The surface covered by the starting binder was a largely helical stretch of a Fic/DOC family protein from Acinetobacter, with exposed hydrophobic side chains lying among charged ones. The binder was a 69-residue minibinder.

Target sequence: MDDKLEFYLDAKDILSQPTSCQAQGDYKKALEKEITEHRIAKMEISPLRGNYDLDHLSKIHEKIFEHIYDWAGEVRLDDISKRAIDPNGNYEIGHFLDKNLIPDELNKFSQAVKEKDHLKGLDKDQFVQEFTQLYAKLNEAHPFEEGNGRAAKLMMNQLANDAGYTMVYSKVAVSDWILCV

Starting binder sequence: MTDKELEQLVSTADILFNDFKDSLDEEKARQLFEFIKAILNDIYPSVKDNPKILKLHKKLYKKVEKALQ

Predicted complex (target, then binder):
Amino acid sequence: MDDKLEFYLDAKDILSQPTSCQAQGDYKKALEKEITEHRIAKMEISPLRGNYDLDHLSKIHEKIFEHIYDWAGEVRLDDISKRAIDPNGNYEIGHFLDKNLIPDELNKFSQAVKEKDHLKGLDKDQFVQEFTQLYAKLNEAHPFEEGNGRAAKLMMNQLANDAGYTMVYSKVAVSDWILCV
Amino acid sequence: MTDKELEQLVSTADILFNDFKDSLDEEKARQLFEFIKAILNDIYPSVKDNPKILKLHKKLYKKVEKALQ
């Protein structure tokens, strides 16, 4: 009997691109959204297999974003920072992993997945704990300029499914929340 | 929109067409092809005087109309 883990998402909190994309600049964004969503849906049904390493994640990213980003599947060339505005109007800067450490960190990630036997044989509480820890580690690496969340979600969804769990929508997906950091 | 932006828009629409032309979800594909057709109609006044972009526009428009038959 399948013992599947489910995350539930309130559909009203996930908005597809509104019809207000009538401006010509909005057209391109609307088209790209449909392209990437389609490619993601296809890979959910027919996963791109690999060893949960940088090569695997990069190939997933390339398959999502080829012809949309010139650098699809390419590790970022610069360190990435995120700007946030504190209550006083000052910018705060957060940083992701040093770009020179990305290959080693993804190799460590791949090894951790292997050492944990791909999270197989765990009960639900154990699975969620281990899965969340791995996902947070992957999110810290943040190897691409953009699209890290969608690529990471596909790879982690594959890991969950192979372990006998189904990741479903939730009001606040753990992966989506972590990527906002 | 600049000519570069118009060319990129037509190219992006062509990518969407190619991704969906063999889709088993026929209703979704039809909706998206109607959307592409609407975009191409909307930008026509902006592309009609640029032979390079107009050629791409016409080619995609024909493919979309054929797919909608």
């Amino acid at each position: 009997m399948d013992d599947k883990l489910e995350f539930y998402l309130d559909a009203k909190d996930i908005l597809s691109q509104p019809t207000s994309c009538q401006a010509q600049g909005d057209y391109k964004k609307a088209l790209e959204k449909e392209i990437t969503e389609h490619r993601i849906a296809k890979m959910e049904i027919s996963p791109l297999r690999g060893n949960y390493d940088l090569d695997h994640l990069s190939k997933i990213h390339e398959k999502i974003f080829e012809h949309i980003y010139d650098w699809a599947g390419e590790v970022r060339l610069d360190d990435i920072s995120k700007r946030a505005i504190d209550p006083n109007g000052n910018y705060e800067i957060g940083h992701f992993l040093d770009k020179n450490l990305i290959p080693d960190e993804l190799n460590k990630f791949s090894q951790a997945v292997k050492e944990k036997d791909h999270l197989k044989g765990l009960d639900k509480d154990q699975f969620v704990q281990e899965f969340t820890q791995l996902y947070a580690k992957l999110n810290e690496a943040h190897p691409f300029e953009e699209g890290n969340g969608r690529a990471a979600k596909l790879m982690m969804n594959q890991l969950a499914n192979d372990a006998g769990y189904t990741m479903v929508y939730s009001k606040v997906a753990v992966s989506d929340w972590i990527l906002c950091v | 929109m600049t000519d570069k932006e118009l060319e990129q828009l037509v190219s992006t629409a062509d990518i969407l067409f190619n991704d969906f032309k063999d889709s088993l979800d026929e209703e979704k594909a039809r909706q998206l092809f109607e959307f592409i057709k609407a975009i191409l109609n909307d930008i026509y006044p902006s592309v009609k005087d640029n032979p390079k972009i107009l050629k791409l526009h016409k080619k995609l428009y024909k493919k979309v109309e054929k797919a909608l038959q």

Binder helices 1 and 2 lay across the target's Tyr27, Leu31 and Ile35, with salt bridges from binder Asp19 to target Arg39 and from binder Lys28 to target Glu34. Each candidate was made by mutating the best binder so far, the parent, and was compared with it. All structures and changes in binding were computed, not measured in the laboratory.

The I39T change was predicted to hurt binding severely. In the parent, Ile39 of helix 2 rested against the target's Tyr27 and Leu31, whereas the candidate could not be placed reliably on the target. Threonine is smaller and more polar, and this parent probably depended on the hydrophobic contact it gave up.

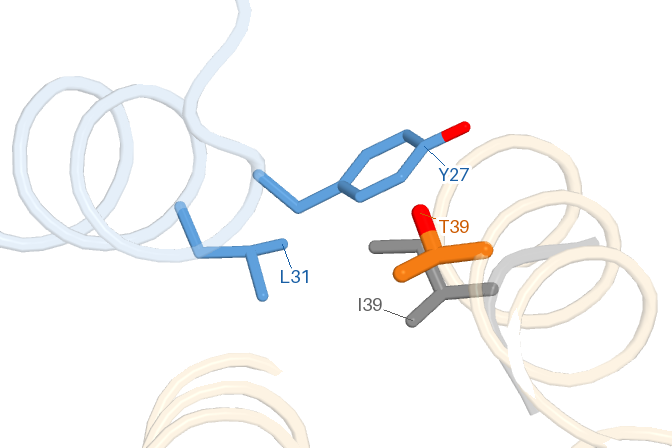
I39T beside target Tyr27 and Leu31, with the old side chain in gray, the new one in orange and target residues in blue. Dashes in these pictures mark polar contacts in a single prediction; the text counts only contacts that most of the models share.

In the presence of M1I/F20K/I39V, modelled binding appeared greatly diminished. Binder Met1 had touched the target's Gln24 from a loop, and Phe20 of helix 1 had lain against the target's His38. No dependable complex emerged. Losing an aromatic ring and shortening residue 39 could both have removed useful packing, but their effects could not be separated.

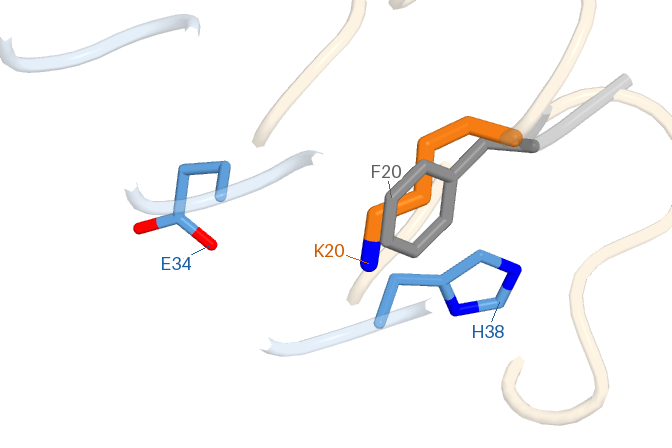
F20K near target Glu34 and His38, with the candidate overlaid on the parent's pose.

I15T/I39Y/D42Q probably impaired binding heavily, leaving no well-defined bound model. Ile15 of helix 1 had contacted the target's Ile35 and His67, while Asp42 of helix 2 had hydrogen-bonded to the target's Tyr27. A bulky tyrosine at 39 and a neutral amide at 42 may together have disturbed the fit around that ring.

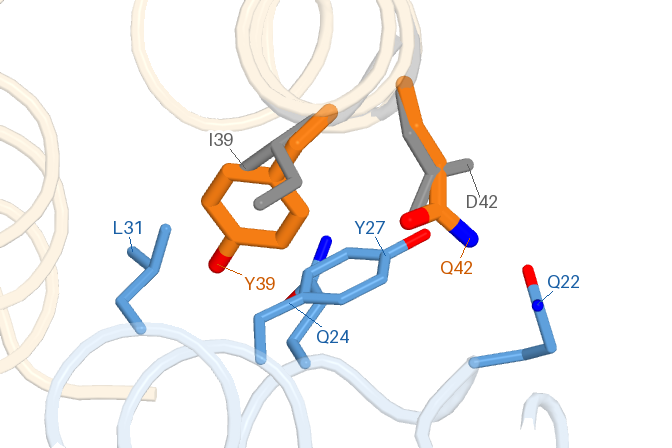
D42Q and I39Y near target Gln24, Tyr27 and Leu31, overlaid on the parent's pose.

With L9N/I39L/D42K, predicted binding came out far weaker than for the parent. All three original residues touched the target's Tyr27, and Leu9 of helix 1 also met the target's Lys28. The candidate made one of these contacts polar, reshaped another and reversed the charge of the third. Its placement was uncertain, and no single mutation could be blamed.

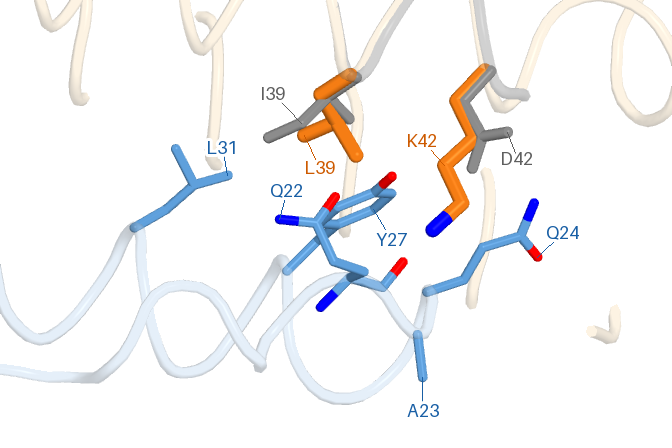
D42K and I39L near target Gln24, Tyr27 and Leu31, overlaid on the parent's pose.

The L32Y change was predicted to hurt binding. Like the leucine, the new tyrosine on helix 2 lay against the target's Glu34, and it added a hydrogen bond to it. Binder Asp42 also gained one to target Gln24. However, binder Lys28 lost its salt bridge to Glu34, binder Asp19 its backbone hydrogen bond to target His38, and binder Phe35 its contact with target Tyr27. The new bonds apparently did not repay these losses.

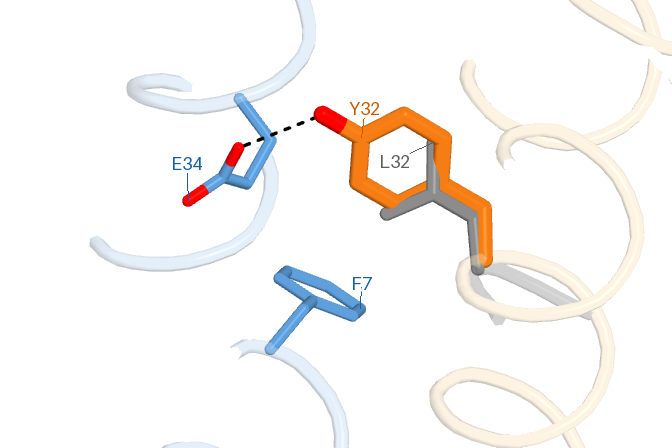
L32Y near target Phe7 and Glu34, with the parent overlaid on the new pose.

In the presence of L9M/I15L/L32H, computed binding appeared sharply diminished. The first two mutations kept helix 1 hydrophobic but altered its shape opposite the target's Tyr27 and Ile35, and the third put a polar ring where leucine had met the target's Glu34. Without a trustworthy pose, the cause remained unresolved.

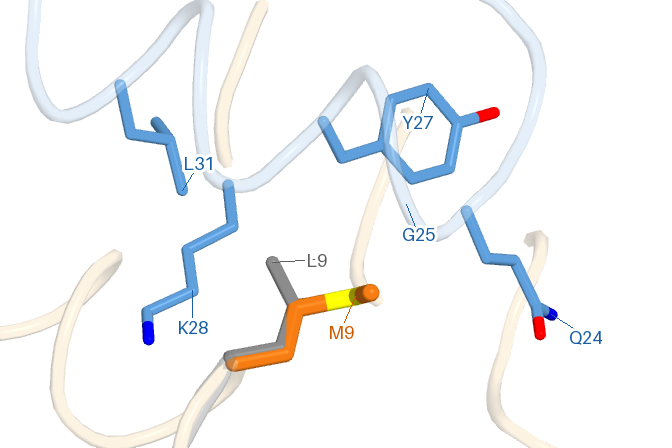
L9M near target Tyr27, Lys28 and Leu31, overlaid on the parent's pose.

L16H/I39M/I43H probably impaired binding to a large degree, and again the binder found no reliable placement. Leu16 of helix 1 had rested on the target's Glu34 and Ile35, whereas Ile43 of helix 2 had only grazed the target's Gln24. Histidine may have been too polar beside Ile35, although the flexible methionine at 39 could equally have contributed.

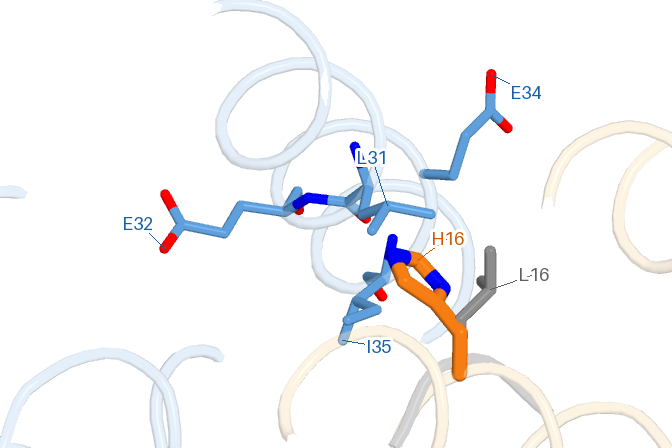
L16H near target Leu31, Glu34 and Ile35, overlaid on the parent's pose.

With L9F, predicted binding came out much weaker than for the parent. The leucine had fitted against the target's Tyr27 and Lys28, but phenylalanine yielded no convincing complex. Since this mutation stood alone, hydrophobicity was evidently not sufficient at position 9, and the wider, rigid ring may not have fitted.

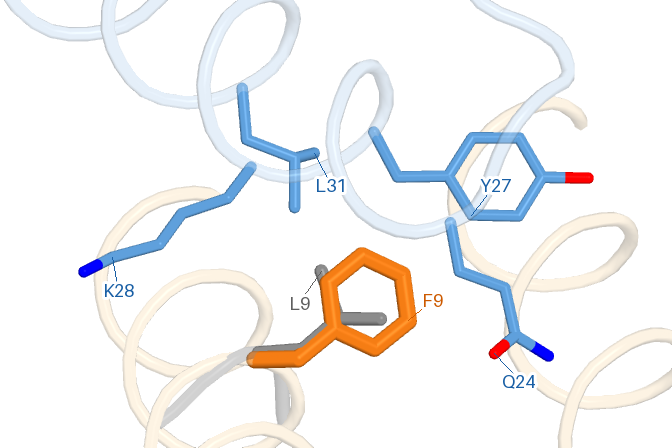
L9F near target Gln24, Tyr27, Lys28 and Leu31, overlaid on the parent's pose.

The I15T change was predicted to help binding. Threonine kept both of isoleucine's contacts, with the target's Ile35 and His67, so the contacts did not explain the gain. A small, partly polar side chain may have suited a spot bordered by histidine. The result also suggested that I15T had not by itself caused the loss seen with I15T/I39Y/D42Q. This candidate became the parent.

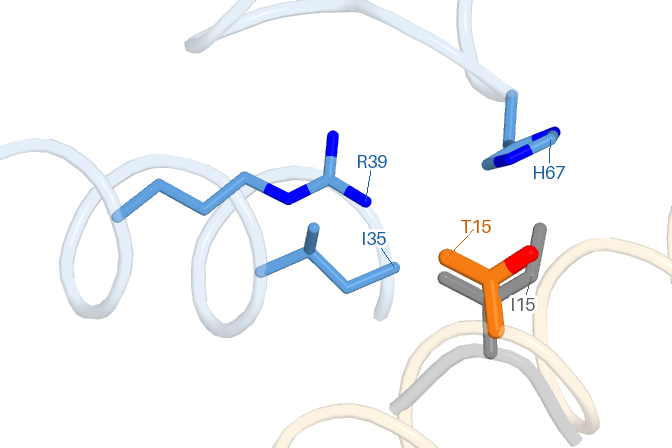
I15T near target Ile35, Arg39 and His67.

In the presence of T12I/L16A/I43L, modelled binding appeared enhanced, and the binder shifted on the target. On helix 1, Ile12 kept the threonine's contact with target Leu31 and exchanged target Lys28 for Ile68, while Ala16 kept target Ile35 but let go of Glu34. Binder Phe20 now reached that glutamate, and Leu43 gained a steady contact with target Gln24. Enlarging one side chain and trimming its neighbor may have let the helix settle better. All three mutations were carried forward.

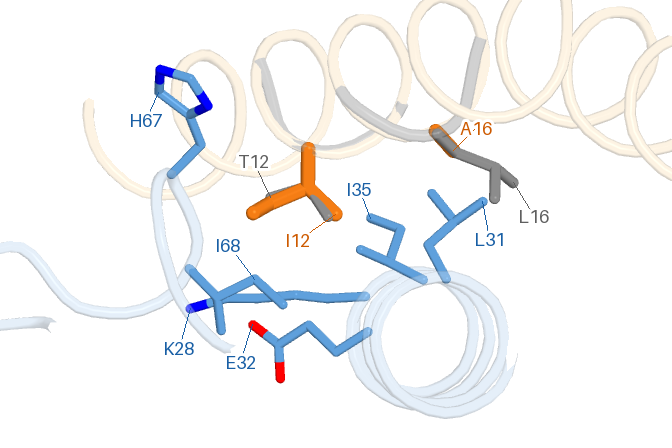
T12I and L16A near target Leu31, Ile35 and Ile68, with the parent overlaid on the new pose.

F20Y/E34P/F35M probably impaired binding severely. Binder Tyr20 stayed on target His38 and hydrogen-bonded to the backbone of target Glu34. On helix 2, however, Met35 only brushed the target, where Phe35 had covered its Tyr27, Ala30 and Leu31. Binder residue 34 made no lasting contact before or after, but proline tends to disrupt a helix. The pose shifted, and new contacts, including binder Tyr44 with target Leu9 and binder Tyr61 with target Tyr8, did not compensate.

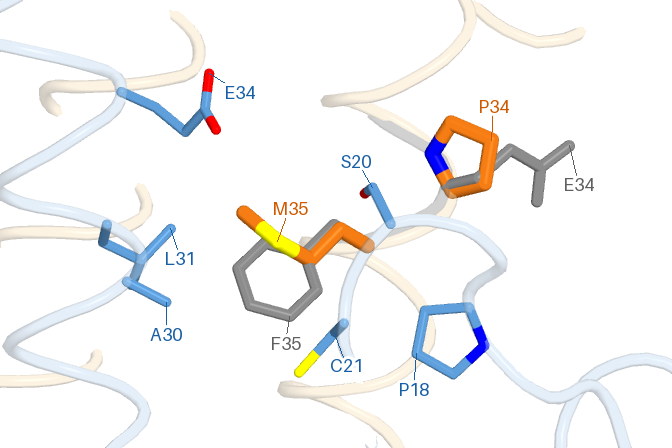
F35M and E34P near target Ala30, Leu31 and Glu34, with the parent overlaid on the new pose.

With A38K/I39T/D42S, predicted binding came out stronger than for the parent. Lys38 reached the target's Gln17, where alanine had made no steady contact, and Thr39 kept target Tyr27 but not Leu31. Ser42 gave up the hydrogen bond to Tyr27 while still lying against it, and formed one to the backbone of target Pro18 and a backbone hydrogen bond with target Gln24. Binder Asn41 gained the target's Asp13 and Ile14, and binder Met1 its Cys21, although binder Leu9 left Tyr27.

I39T, so damaging alone in the starting binder, was thus accommodated here, perhaps because helix 2 had found extra support on the target's loop. All three mutations passed into the new parent.

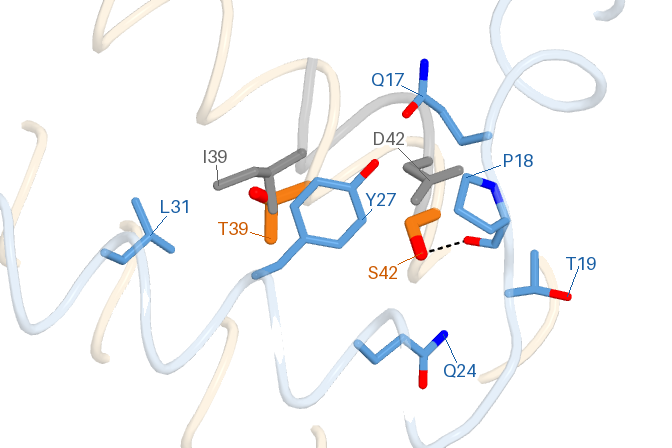
D42S and I39T near target Gln17, Pro18, Gln24 and Tyr27.

The M1Y/L9T/T15D change was predicted to hurt binding greatly, and gave no credible bound arrangement. Binder Met1 had contacted the target's Cys21 and Gln24, and binder Leu9 its Gln24 and Lys28. Shortening residue 9 or placing a charge at 15 against the target's hydrophobic Ile35 could each have been costly, but neither was tested alone.

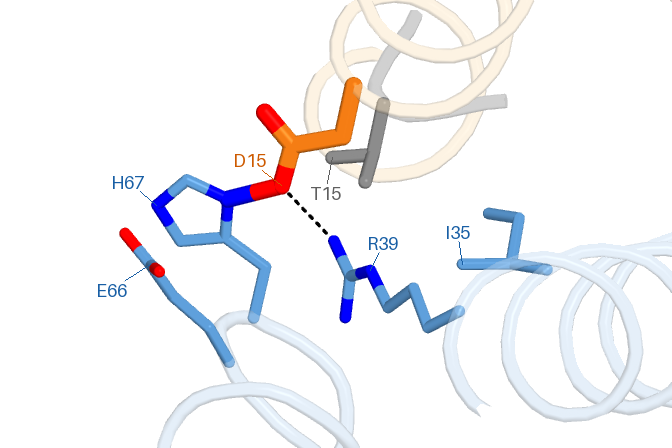
T15D near target Ile35, Arg39, Glu66 and His67.

In the presence of I12L/A16L/S42D, computed binding appeared diminished. Binder Leu12 extended from the target's Leu31 to its Lys28, Glu32 and Ile68, and Leu16 regained target Glu34. Asp42 restored the hydrogen bond to target Tyr27 at the expense of those with Pro18 and Gln24. As the pose shifted, binder Phe20, Phe35 and Lys38 lost the target's Glu34, Tyr27 and Gln17, respectively. Broader contact along helix 1 seemed not to offset the weaker anchoring of helix 2.

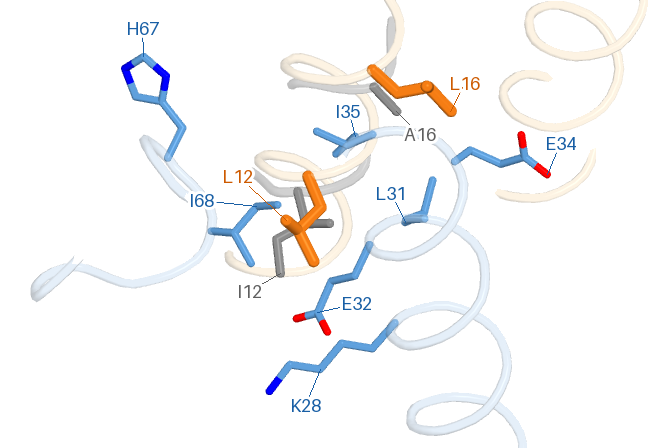
I12L and A16L near target Leu31, Glu34 and Ile35, with the parent overlaid on the new pose.

L9H/F20Y/S42H probably impaired binding heavily. Binder His9 added contact with target Tyr27 and a hydrogen bond to the backbone of target Lys28, while Tyr20 again bonded to the backbone of target Glu34. His42 still touched Tyr27 but made neither of the serine's hydrogen bonds, and binder Met1, Lys38 and Asn41 lost the target's Cys21, Gln17 and Asp13. The larger ring at 42 may have held helix 2 away from the loop, although its effect was not isolated.

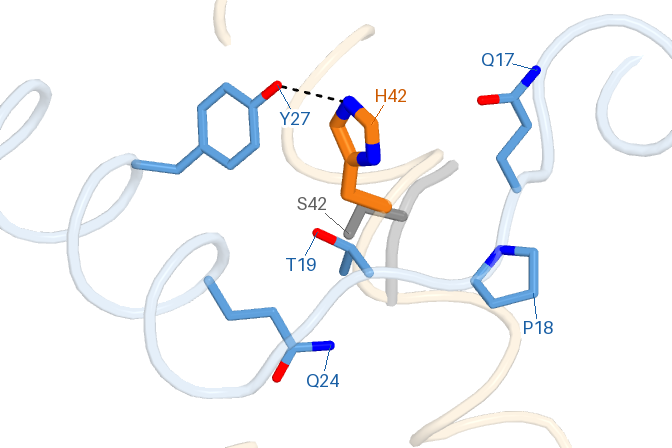
S42H near target Gln17, Pro18, Gln24 and Tyr27.

The best design overall was therefore T12I/I15T/L16A/A38K/I39T/D42S/I43L, which had a confidently modelled interface and was predicted to bind far better than the starting binder.

Final binder sequence: MTDKELEQLVSIADTAFNDFKDSLDEEKARQLFEFIKKTLNSLYPSVKDNPKILKLHKKLYKKVEKALQ

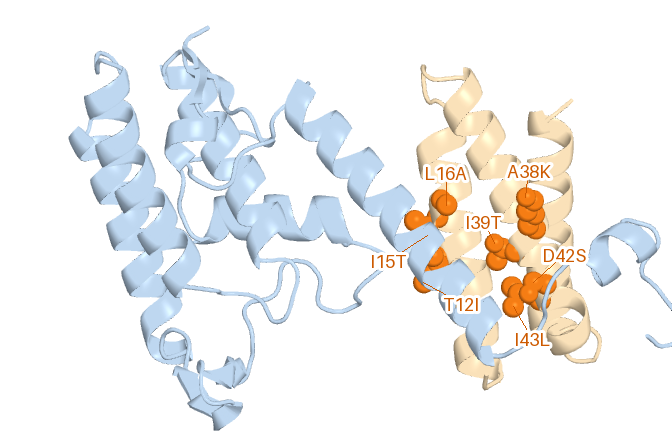
The final complex, with the target in pale blue, the binder in pale orange and side chains that differ from the start as orange spheres.

Taken together, the predictions favored hydrophobic side chains of particular shapes along the target's helix: binder Leu9 against target Gln24 and Lys28, Ile12 against Leu31, and Phe35 across Tyr27, Ala30 and Leu31. Small binder residues, Thr15 and Ala16, were preferred opposite target Ile35. The best model also retained binder Phe20 and Leu32 beside target Glu34, and the salt bridges from binder Asp19 and Lys28. Toward the target's loop, the favored combination was a long Lys38, a compact Thr39 and a small, hydrogen-bonding Ser42. Binder Tyr44, His57 and Tyr61 covered the target's N-terminal segment, including Tyr8 and Leu9, but were never varied.

The predictions argued against phenylalanine at binder position 9, tyrosine at 32, and threonine at 39 without accompanying changes. Less directly, they disfavored other replacements of Leu9, a charge at 15, loss of the rings at 20 and 35, a proline within helix 2 and large side chains at 42. Added hydrogen bonds brought no predicted benefit in several candidates that gave up established contacts elsewhere.